# Mutating a minibinder against Bcl-2-like protein 15

The target is Bcl-2-like protein 15 from Apodinae, possibly a single domain of it.

Target sequence: MTTFEKQTECVVEALFSDLFSEDETQCRSLETDCGGPAQAASEPPPAFDPVLVASRLRRMGDQCNLDFERVSSKDLAEVLEGKMEKFEAAVGSLSSTWSAQNPEMAYEIAFLSVSVKLIMHVAKKIPAMVHPHQLIQVINGNPQVRSYIEARGGWENLEN

Starting binder, 81 residues: SLSYLARKAITAEAVRNMRILFEGSGDEEGERYWRELANIDVDEPKFRHLAIETIFYLDEVKGVNRVILDRAQRLLIRLFQ

A model of the two together, with the target as the first chain:
Amino acid sequence: MTTFEKQTECVVEALFSDLFSEDETQCRSLETDCGGPAQAASEPPPAFDPVLVASRLRRMGDQCNLDFERVSSKDLAEVLEGKMEKFEAAVGSLSSTWSAQNPEMAYEIAFLSVSVKLIMHVAKKIPAMVHPHQLIQVINGNPQVRSYIEARGGWENLEN
Amino acid sequence: SLSYLARKAITAEAVRNMRILFEGSGDEEGERYWRELANIDVDEPKFRHLAIETIFYLDEVKGVNRVILDRAQRLLIRLFQ
Repeated sequence: MTTFEKQTECVVEALFSDLFSEDETQCRSLETDCGGPAQAASEPPPAFDPVLVASRLRRMGDQCNLDFERVSSKDLAEVLEGKMEKFEAAVGSLSSTWSAQNPEMAYEIAFLSVSVKLIMHVAKKIPAMVHPHQLIQVINGNPQVRSYIEARGGWENLEN
Repeated sequence: SLSYLARKAITAEAVRNMRILFEGSGDEEGERYWRELANIDVDEPKFRHLAIETIFYLDEVKGVNRVILDRAQRLLIRLFQ
């Protein structure tokens, strides 16, 4: 497993921890925020901070305003039944649509935004059916996204 | 995880609520969903697909009693907890 792939794992695990931590507390408190770094203080900071990168991914997903209500209920059910091929196909199709609606955005950014948004959309309804490995495999299985991120200095330089 | 009898009972109650919303309403998709759920055994291989599809369809429904709709949807979601 390459360094990029291990970093993807860390980032996605941090994203899921953030998503389900809010659900577990029943509270949407953003009591705090961000002033200080939210890095895990008990671990030395690595060359990148997965919690910070996960927050950027979450924001990218939140900013994706693609109308998922037009995605058929049948397609969503197939995604949730766990076949990675269906998840990858849905992400690819939605990413092409989102990229076409935002021609100034890099395709790889659209891909990441849609991947995160789809997971967030499904997690909101049936959180027990979403798993970090779904998003990890979609990202790590896409050489174009990997090349894009590495060319910009790695996950820690993902800003938008 | 839920027993067979629990899944059957939960599905039957979700169907009852969906029937209140859709029977005779003119919503052909809503009517199809509750009829298919009423006629499928909860151990059929395609039951999970149908239940998930219905959960997301109910997000699209407008102009009906929201309390009954939400109850039907929450019942179906319990099948996957």

The site spans two mostly helical stretches of the target, Phe68 to Glu81 and His121 to Met129, which the binder meets with its third and fourth helices. All structures and binding outcomes here are predicted, and none are measured. Each step mutates the parent, meaning the best binder so far.

## Step 1: Phe56 to Met

With Phe56 to Met, predicted affinity falls. In the parent, this third-helix ring rests against target Ser73, Leu76, Leu80 and Lys125, whereas the variant cannot be placed reliably. Methionine is also hydrophobic, but probably lacks the breadth and rigidity to fill that space.

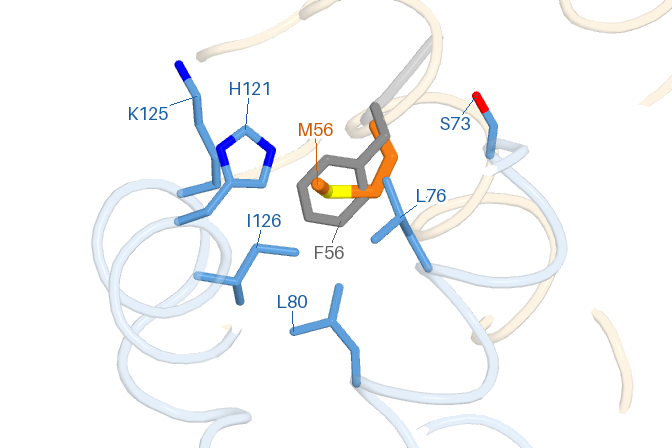
Phe56 to Met near target Leu76, Leu80 and Lys125, with old side chains gray, new ones orange and target residues blue. Only one of the repeated predictions is pictured each time, with dashes for its possible hydrogen bonds; the text goes by what most predictions agree on, which may be fewer bonds.

## Step 2: Phe56 to Ala, Tyr57 to Phe, Glu60 to Phe

The Ala56, Phe57, Phe60 variant is predicted to bind far worse, and its placement is uncertain. The parent's Tyr57 and Glu60 only graze the target around Ser73, so losing the well-packed ring at 56 is the likeliest cause, though it is not isolated.

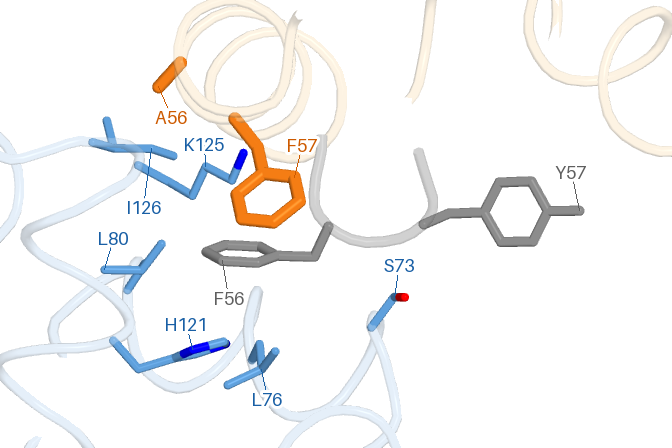
Phe56 to Ala and Tyr57 to Phe, overlaid on the parent's pose near target Ser73, Leu76 and Leu80.

## Step 3: Arg48 to His, Phe56 to Leu, Ile77 to Trp

For predicted binding, combining His48, Leu56 and Trp77 is very detrimental. No dependable pose emerges. Binder Arg48 and Ile77 make only marginal contacts in the parent. Leucine may underfill the ring's space, or tryptophan may crowd target Lys125.

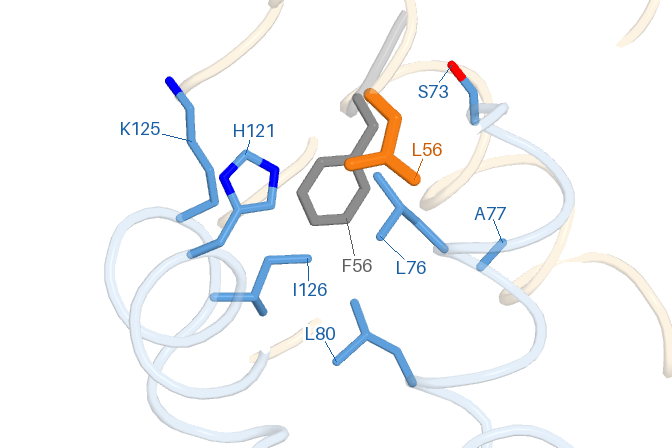
Phe56 to Leu, overlaid on the parent's pose near target Leu76, Leu80 and Lys125.

## Step 4: Tyr57 to Arg

With Tyr57 to Arg, computed affinity stays about where it was. Both side chains merely brush target Ser73, which may be why a large chemical change matters so little. Tyr57 is kept.

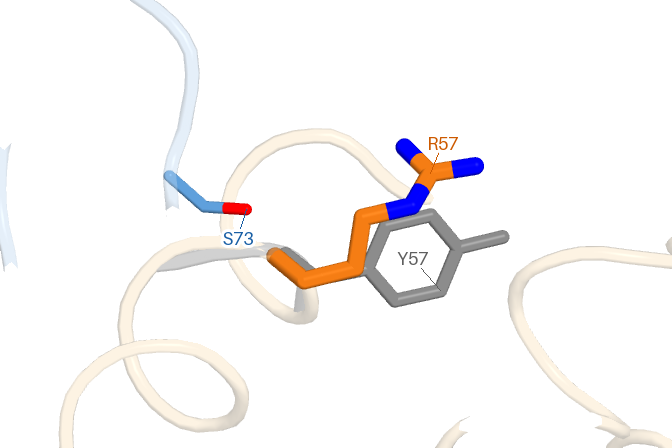
Tyr57 to Arg beside target Ser73.

## Step 5: Glu53 to Phe

The Glu53 to Phe variant is expected to bind worse. Glutamate lies against target Ser73 and Lys74, while phenylalanine leaves the pose uncertain. An acid plausibly suits this polar, positively charged spot better than a ring, although no salt bridge is modelled.

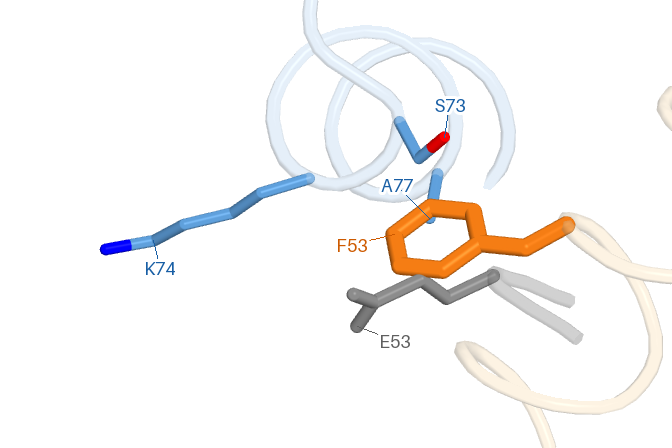
Glu53 to Phe beside target Ser73, Lys74 and Ala77.

## Step 6: Arg48 to Thr, Glu53 to Phe, Glu60 to Arg

Together, Thr48, Phe53 and Arg60 are very detrimental to modelled binding. The complex has no reliable arrangement. Phe53 is already unfavorable alone, and the effects of the two peripheral mutations cannot be separated.

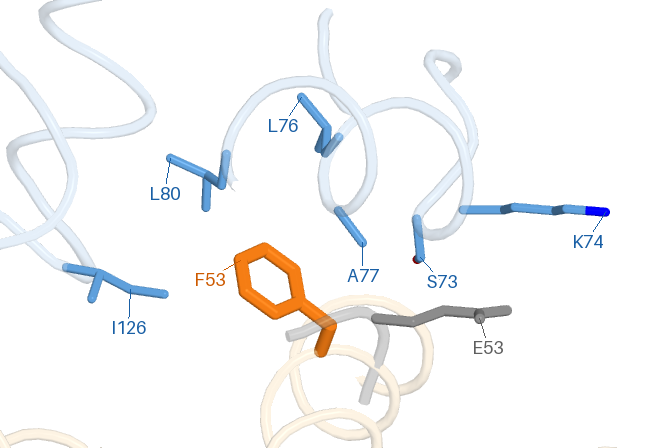
Glu53 to Phe, overlaid on the parent's pose near target Ser73 and Lys74.

## Step 7: His49 to Lys

With His49 to Lys, predicted affinity rises. Both third-helix residues pack against target Ala77, Glu78 and Glu81, but lysine trades histidine's hydrogen bonds to Glu81 for a salt bridge with Glu78. Charge pairing on this acidic patch seems to outweigh those bonds and the lost contact between binder Ile52 and target Leu80. This variant becomes the parent.

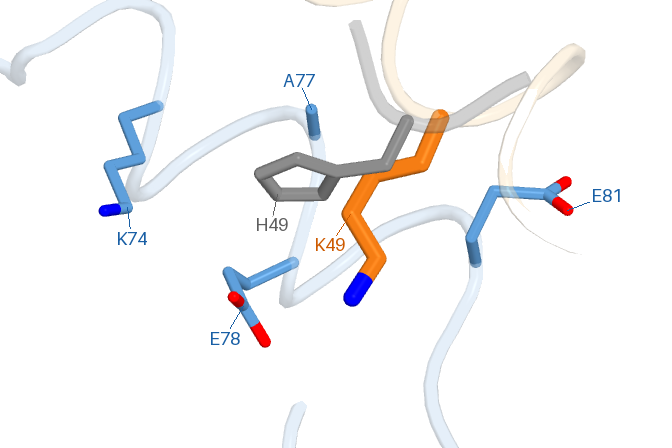
His49 to Lys beside target Ala77, Glu78 and Glu81.

## Step 8: Lys49 to Leu, Glu53 to Leu, Phe56 to Ala

The Leu49, Leu53, Ala56 variant is computed to bind far worse, with no trustworthy pose. It removes the salt bridge to target Glu78, the acid beside target Lys74, and a ring that in this parent also reaches target Val122 and Ile126. Any of these could contribute.

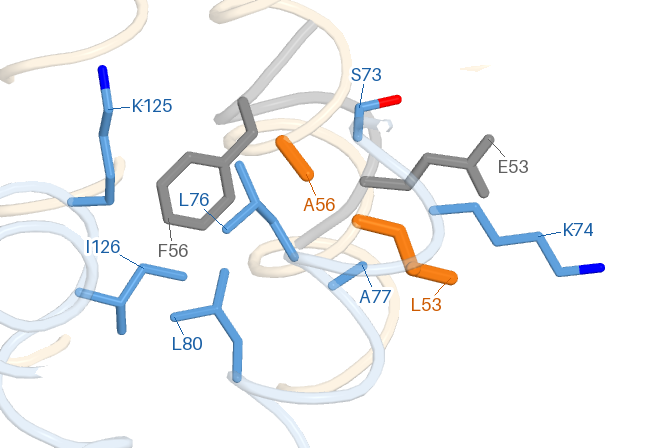
Phe56 to Ala and Glu53 to Leu near target Lys74, Leu76 and Leu80.

## Step 9: Ile77 to Pro

For predicted binding, Ile77 to Pro is detrimental. Either residue makes only glancing contact with target Lys125, so the contacts do not explain the drop. Proline may distort the binder's fourth helix.

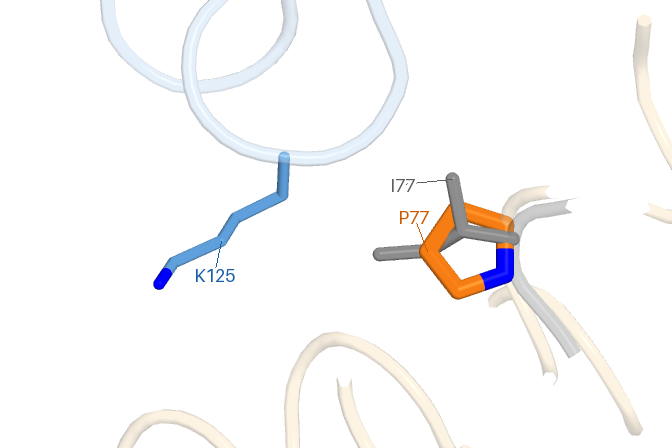
Ile77 to Pro beside target Lys125.

## Step 10: Phe56 to His, Tyr57 to Phe, Gln73 to Glu

With His56, Phe57 and Glu73, expected affinity falls sharply. The binder's position becomes uncertain. Its Tyr57 and Gln73 are at the margins in the parent, so suspicion falls on histidine, a smaller, polar ring replacing one that rests among hydrophobic side chains.

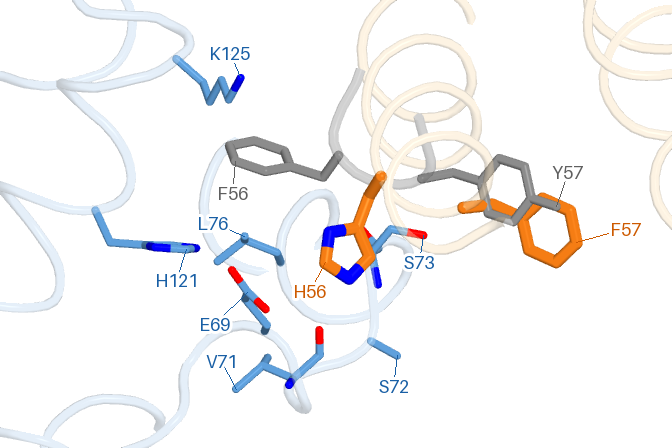
Phe56 to His and Tyr57 to Phe, overlaid on the parent's pose near target Ser73, Leu76 and Lys125.

## Step 11: Arg48 to Met, Glu53 to Gln, Asp59 to Glu

The Met48, Gln53, Glu59 variant is predicted to bind far worse. In this parent Arg48 forms a salt bridge with target Glu81, while methionine makes no lasting contact. Gln53 still touches target Ser73 and Lys74 and adds Ala77, and Glu59 preserves the salt bridge to target Lys125. Neutralizing positions 48 and 53 may be the cost, but no mutation is isolated.

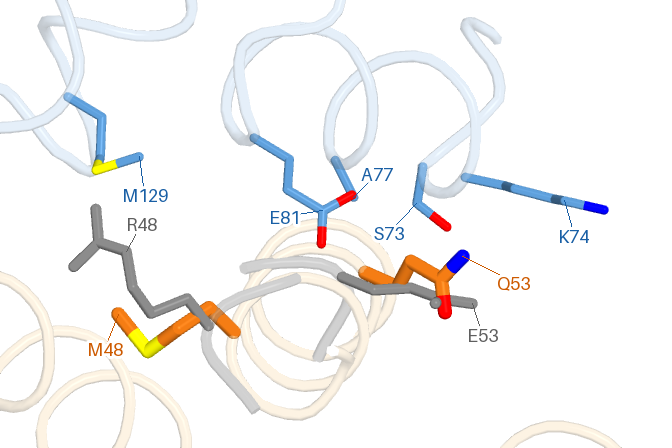
Glu53 to Gln and Arg48 to Met near target Lys74, Glu81 and Met129.

## Step 12: Phe56 to Tyr, Gln73 to Leu, Ile77 to Ala

As a set, Tyr56, Leu73 and Ala77 are very detrimental to computed binding. The pose is unresolved. Tyrosine's hydroxyl may fit poorly among the target's hydrophobic residues, though the two fourth-helix mutations, at positions that skim target Lys125, could share the blame.

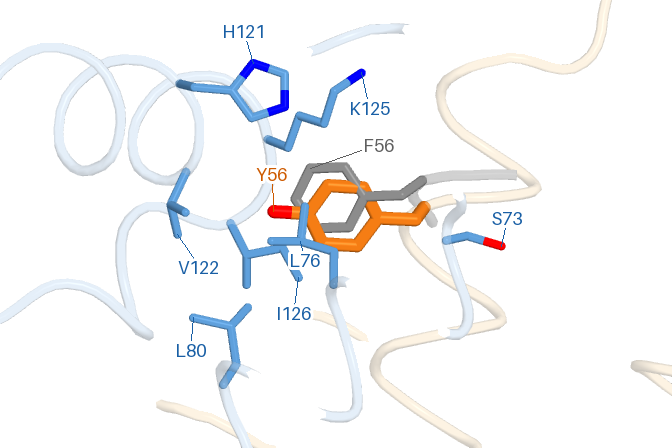
Phe56 to Tyr near target Leu76, Leu80, Val122 and Ile126.

## Step 13: Lys49 to Ser, Glu60 to Arg, Asn65 to Asp

With Ser49, Arg60 and Asp65, predicted affinity rises sharply. Where Glu60 only grazes target Glu69, arginine hydrogen-bonds to the backbone of target Val71 and packs against Ser72. Ser49 gives up the salt bridge to target Glu78 for a hydrogen bond to Glu81. Loop position 65 has no stable target contact before or after.

Neighbors shift too. Binder Tyr57 gains a backbone hydrogen bond with target Ser73, Phe56 trades target Lys125 for Ala77, Ile55 trades target Ile126 for Lys125, and Arg48 loses its salt bridge. This step alone cannot divide the credit, and all three mutations carry forward.

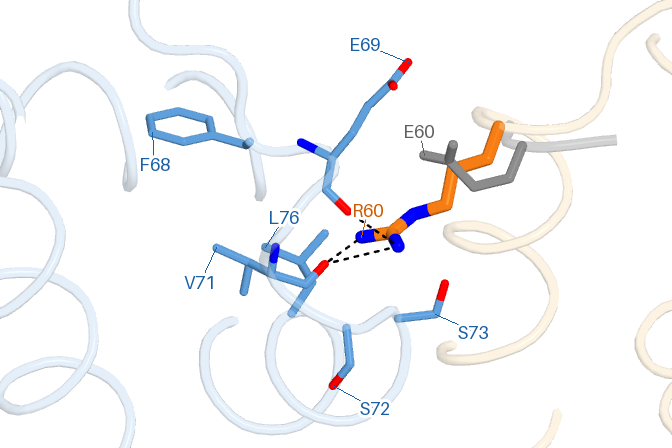
Glu60 to Arg beside target Glu69, Val71 and Ser72.

## Step 14: Arg60 to Glu

The Arg60 to Glu variant is modelled to bind far worse. Glutamate hydrogen-bonds to target Ser73 but loses the contacts with Val71 and Ser72. Binder Phe56 shifts from target Ala77 back to Lys125, which binder Ile77 stops packing against.

This reversal isolates Arg60 as important in this parent. Arginine can donate a hydrogen bond to a backbone carbonyl, whereas glutamate cannot and may be repelled by target Glu69. Step 6 suggests that this advantage depends on the rest of the interface.

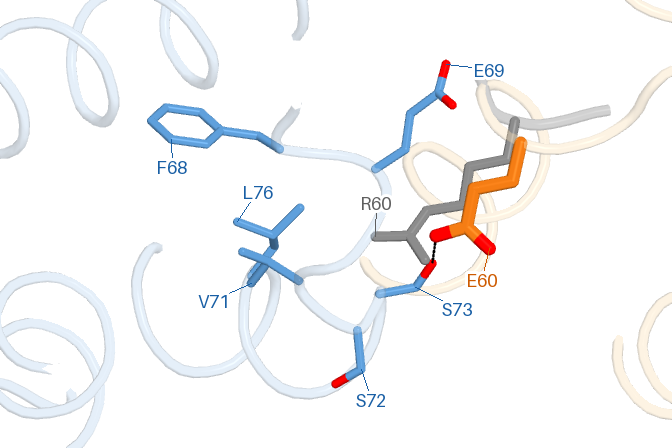
Arg60 to Glu beside target Val71, Ser72 and Ser73.

## Step 15: Arg48 to Thr, Ser49 to Lys, Arg60 to Asp

For expected binding, combining Thr48, Lys49 and Asp60 is very detrimental. Asp60 only brushes target Glu69, and binder Tyr57 loses its bond to target Ser73. Thr48 packs on target Glu81, and Lys49 returns to the acidic patch without its earlier salt bridge. Losing Arg60 is the likeliest cause, given step 14.

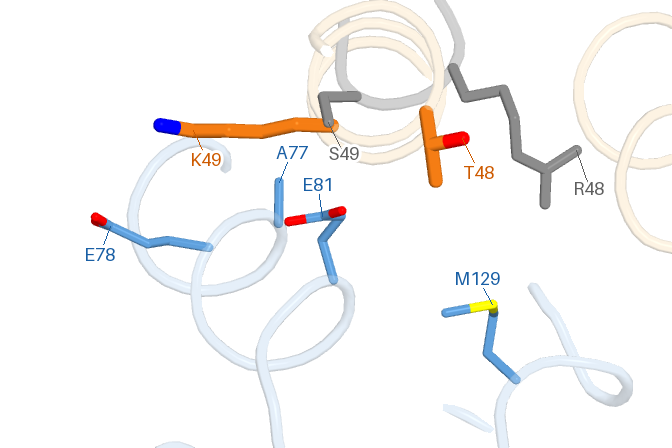
Ser49 to Lys and Arg48 to Thr near target Ala77, Glu78 and Glu81.

## Step 16: Arg48 to Gly, Glu53 to Leu, Ile77 to Lys

With Gly48, Leu53 and Lys77, computed affinity falls sharply. No reliable pose remains. Glycine may loosen the third helix, leucine removes the acid beside target Lys74, and lysine puts a like charge where isoleucine packs on target Lys125. Their shares are unknown.

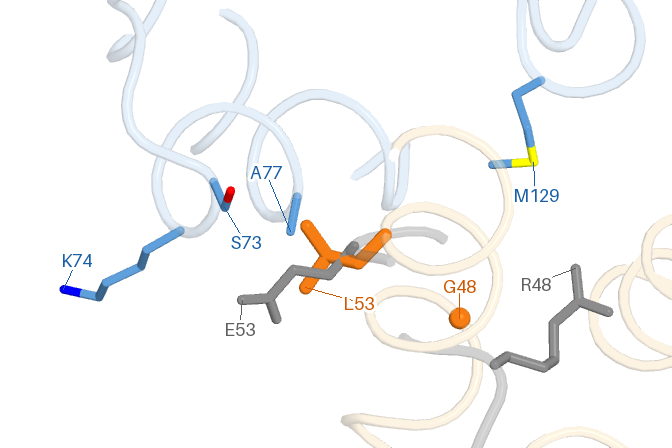
Glu53 to Leu and Arg48 to Gly near target Ser73, Lys74 and Met129.

## The resulting binder

The best design comes from step 13 and differs from the start by His49 to Ser, Glu60 to Arg and Asn65 to Asp. It is predicted to bind far better than the start, with a confidently modelled interface.

Final sequence: SLSYLARKAITAEAVRNMRILFEGSGDEEGERYWRELANIDVDEPKFRSLAIETIFYLDRVKGVDRVILDRAQRLLIRLFQ

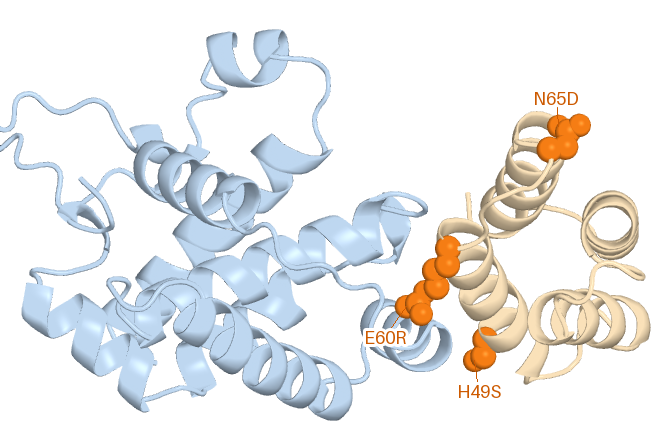
The final complex, with the target pale blue, the binder pale orange and side chains that differ from the start as orange spheres.

## What this target wants

The predictions favor a hydrophobic center with polar edges. Binder Phe56 sits against target Leu76, Ala77, Leu80 and Val122, and every variant replacing it fares worse, although only methionine is tested alone. Binder Ile52 and Phe80, neither of them varied, cover target Met129.

At the edges, the models favor arginine at binder position 60 for the target's Val71 backbone, glutamate at 53 beside target Lys74, and a hydrogen-bond donor at 49 for target Glu78 or Glu81. Target Lys125 is held by a salt bridge from binder Asp59, a hydrogen bond from Gln73, and packing from Ile55 and Ile77. Binder position 57 tolerates arginine.

The predictions argue against replacing Phe56, putting hydrophobic residues at 53 or acids at 60, and placing proline at 77 in the binder's fourth helix.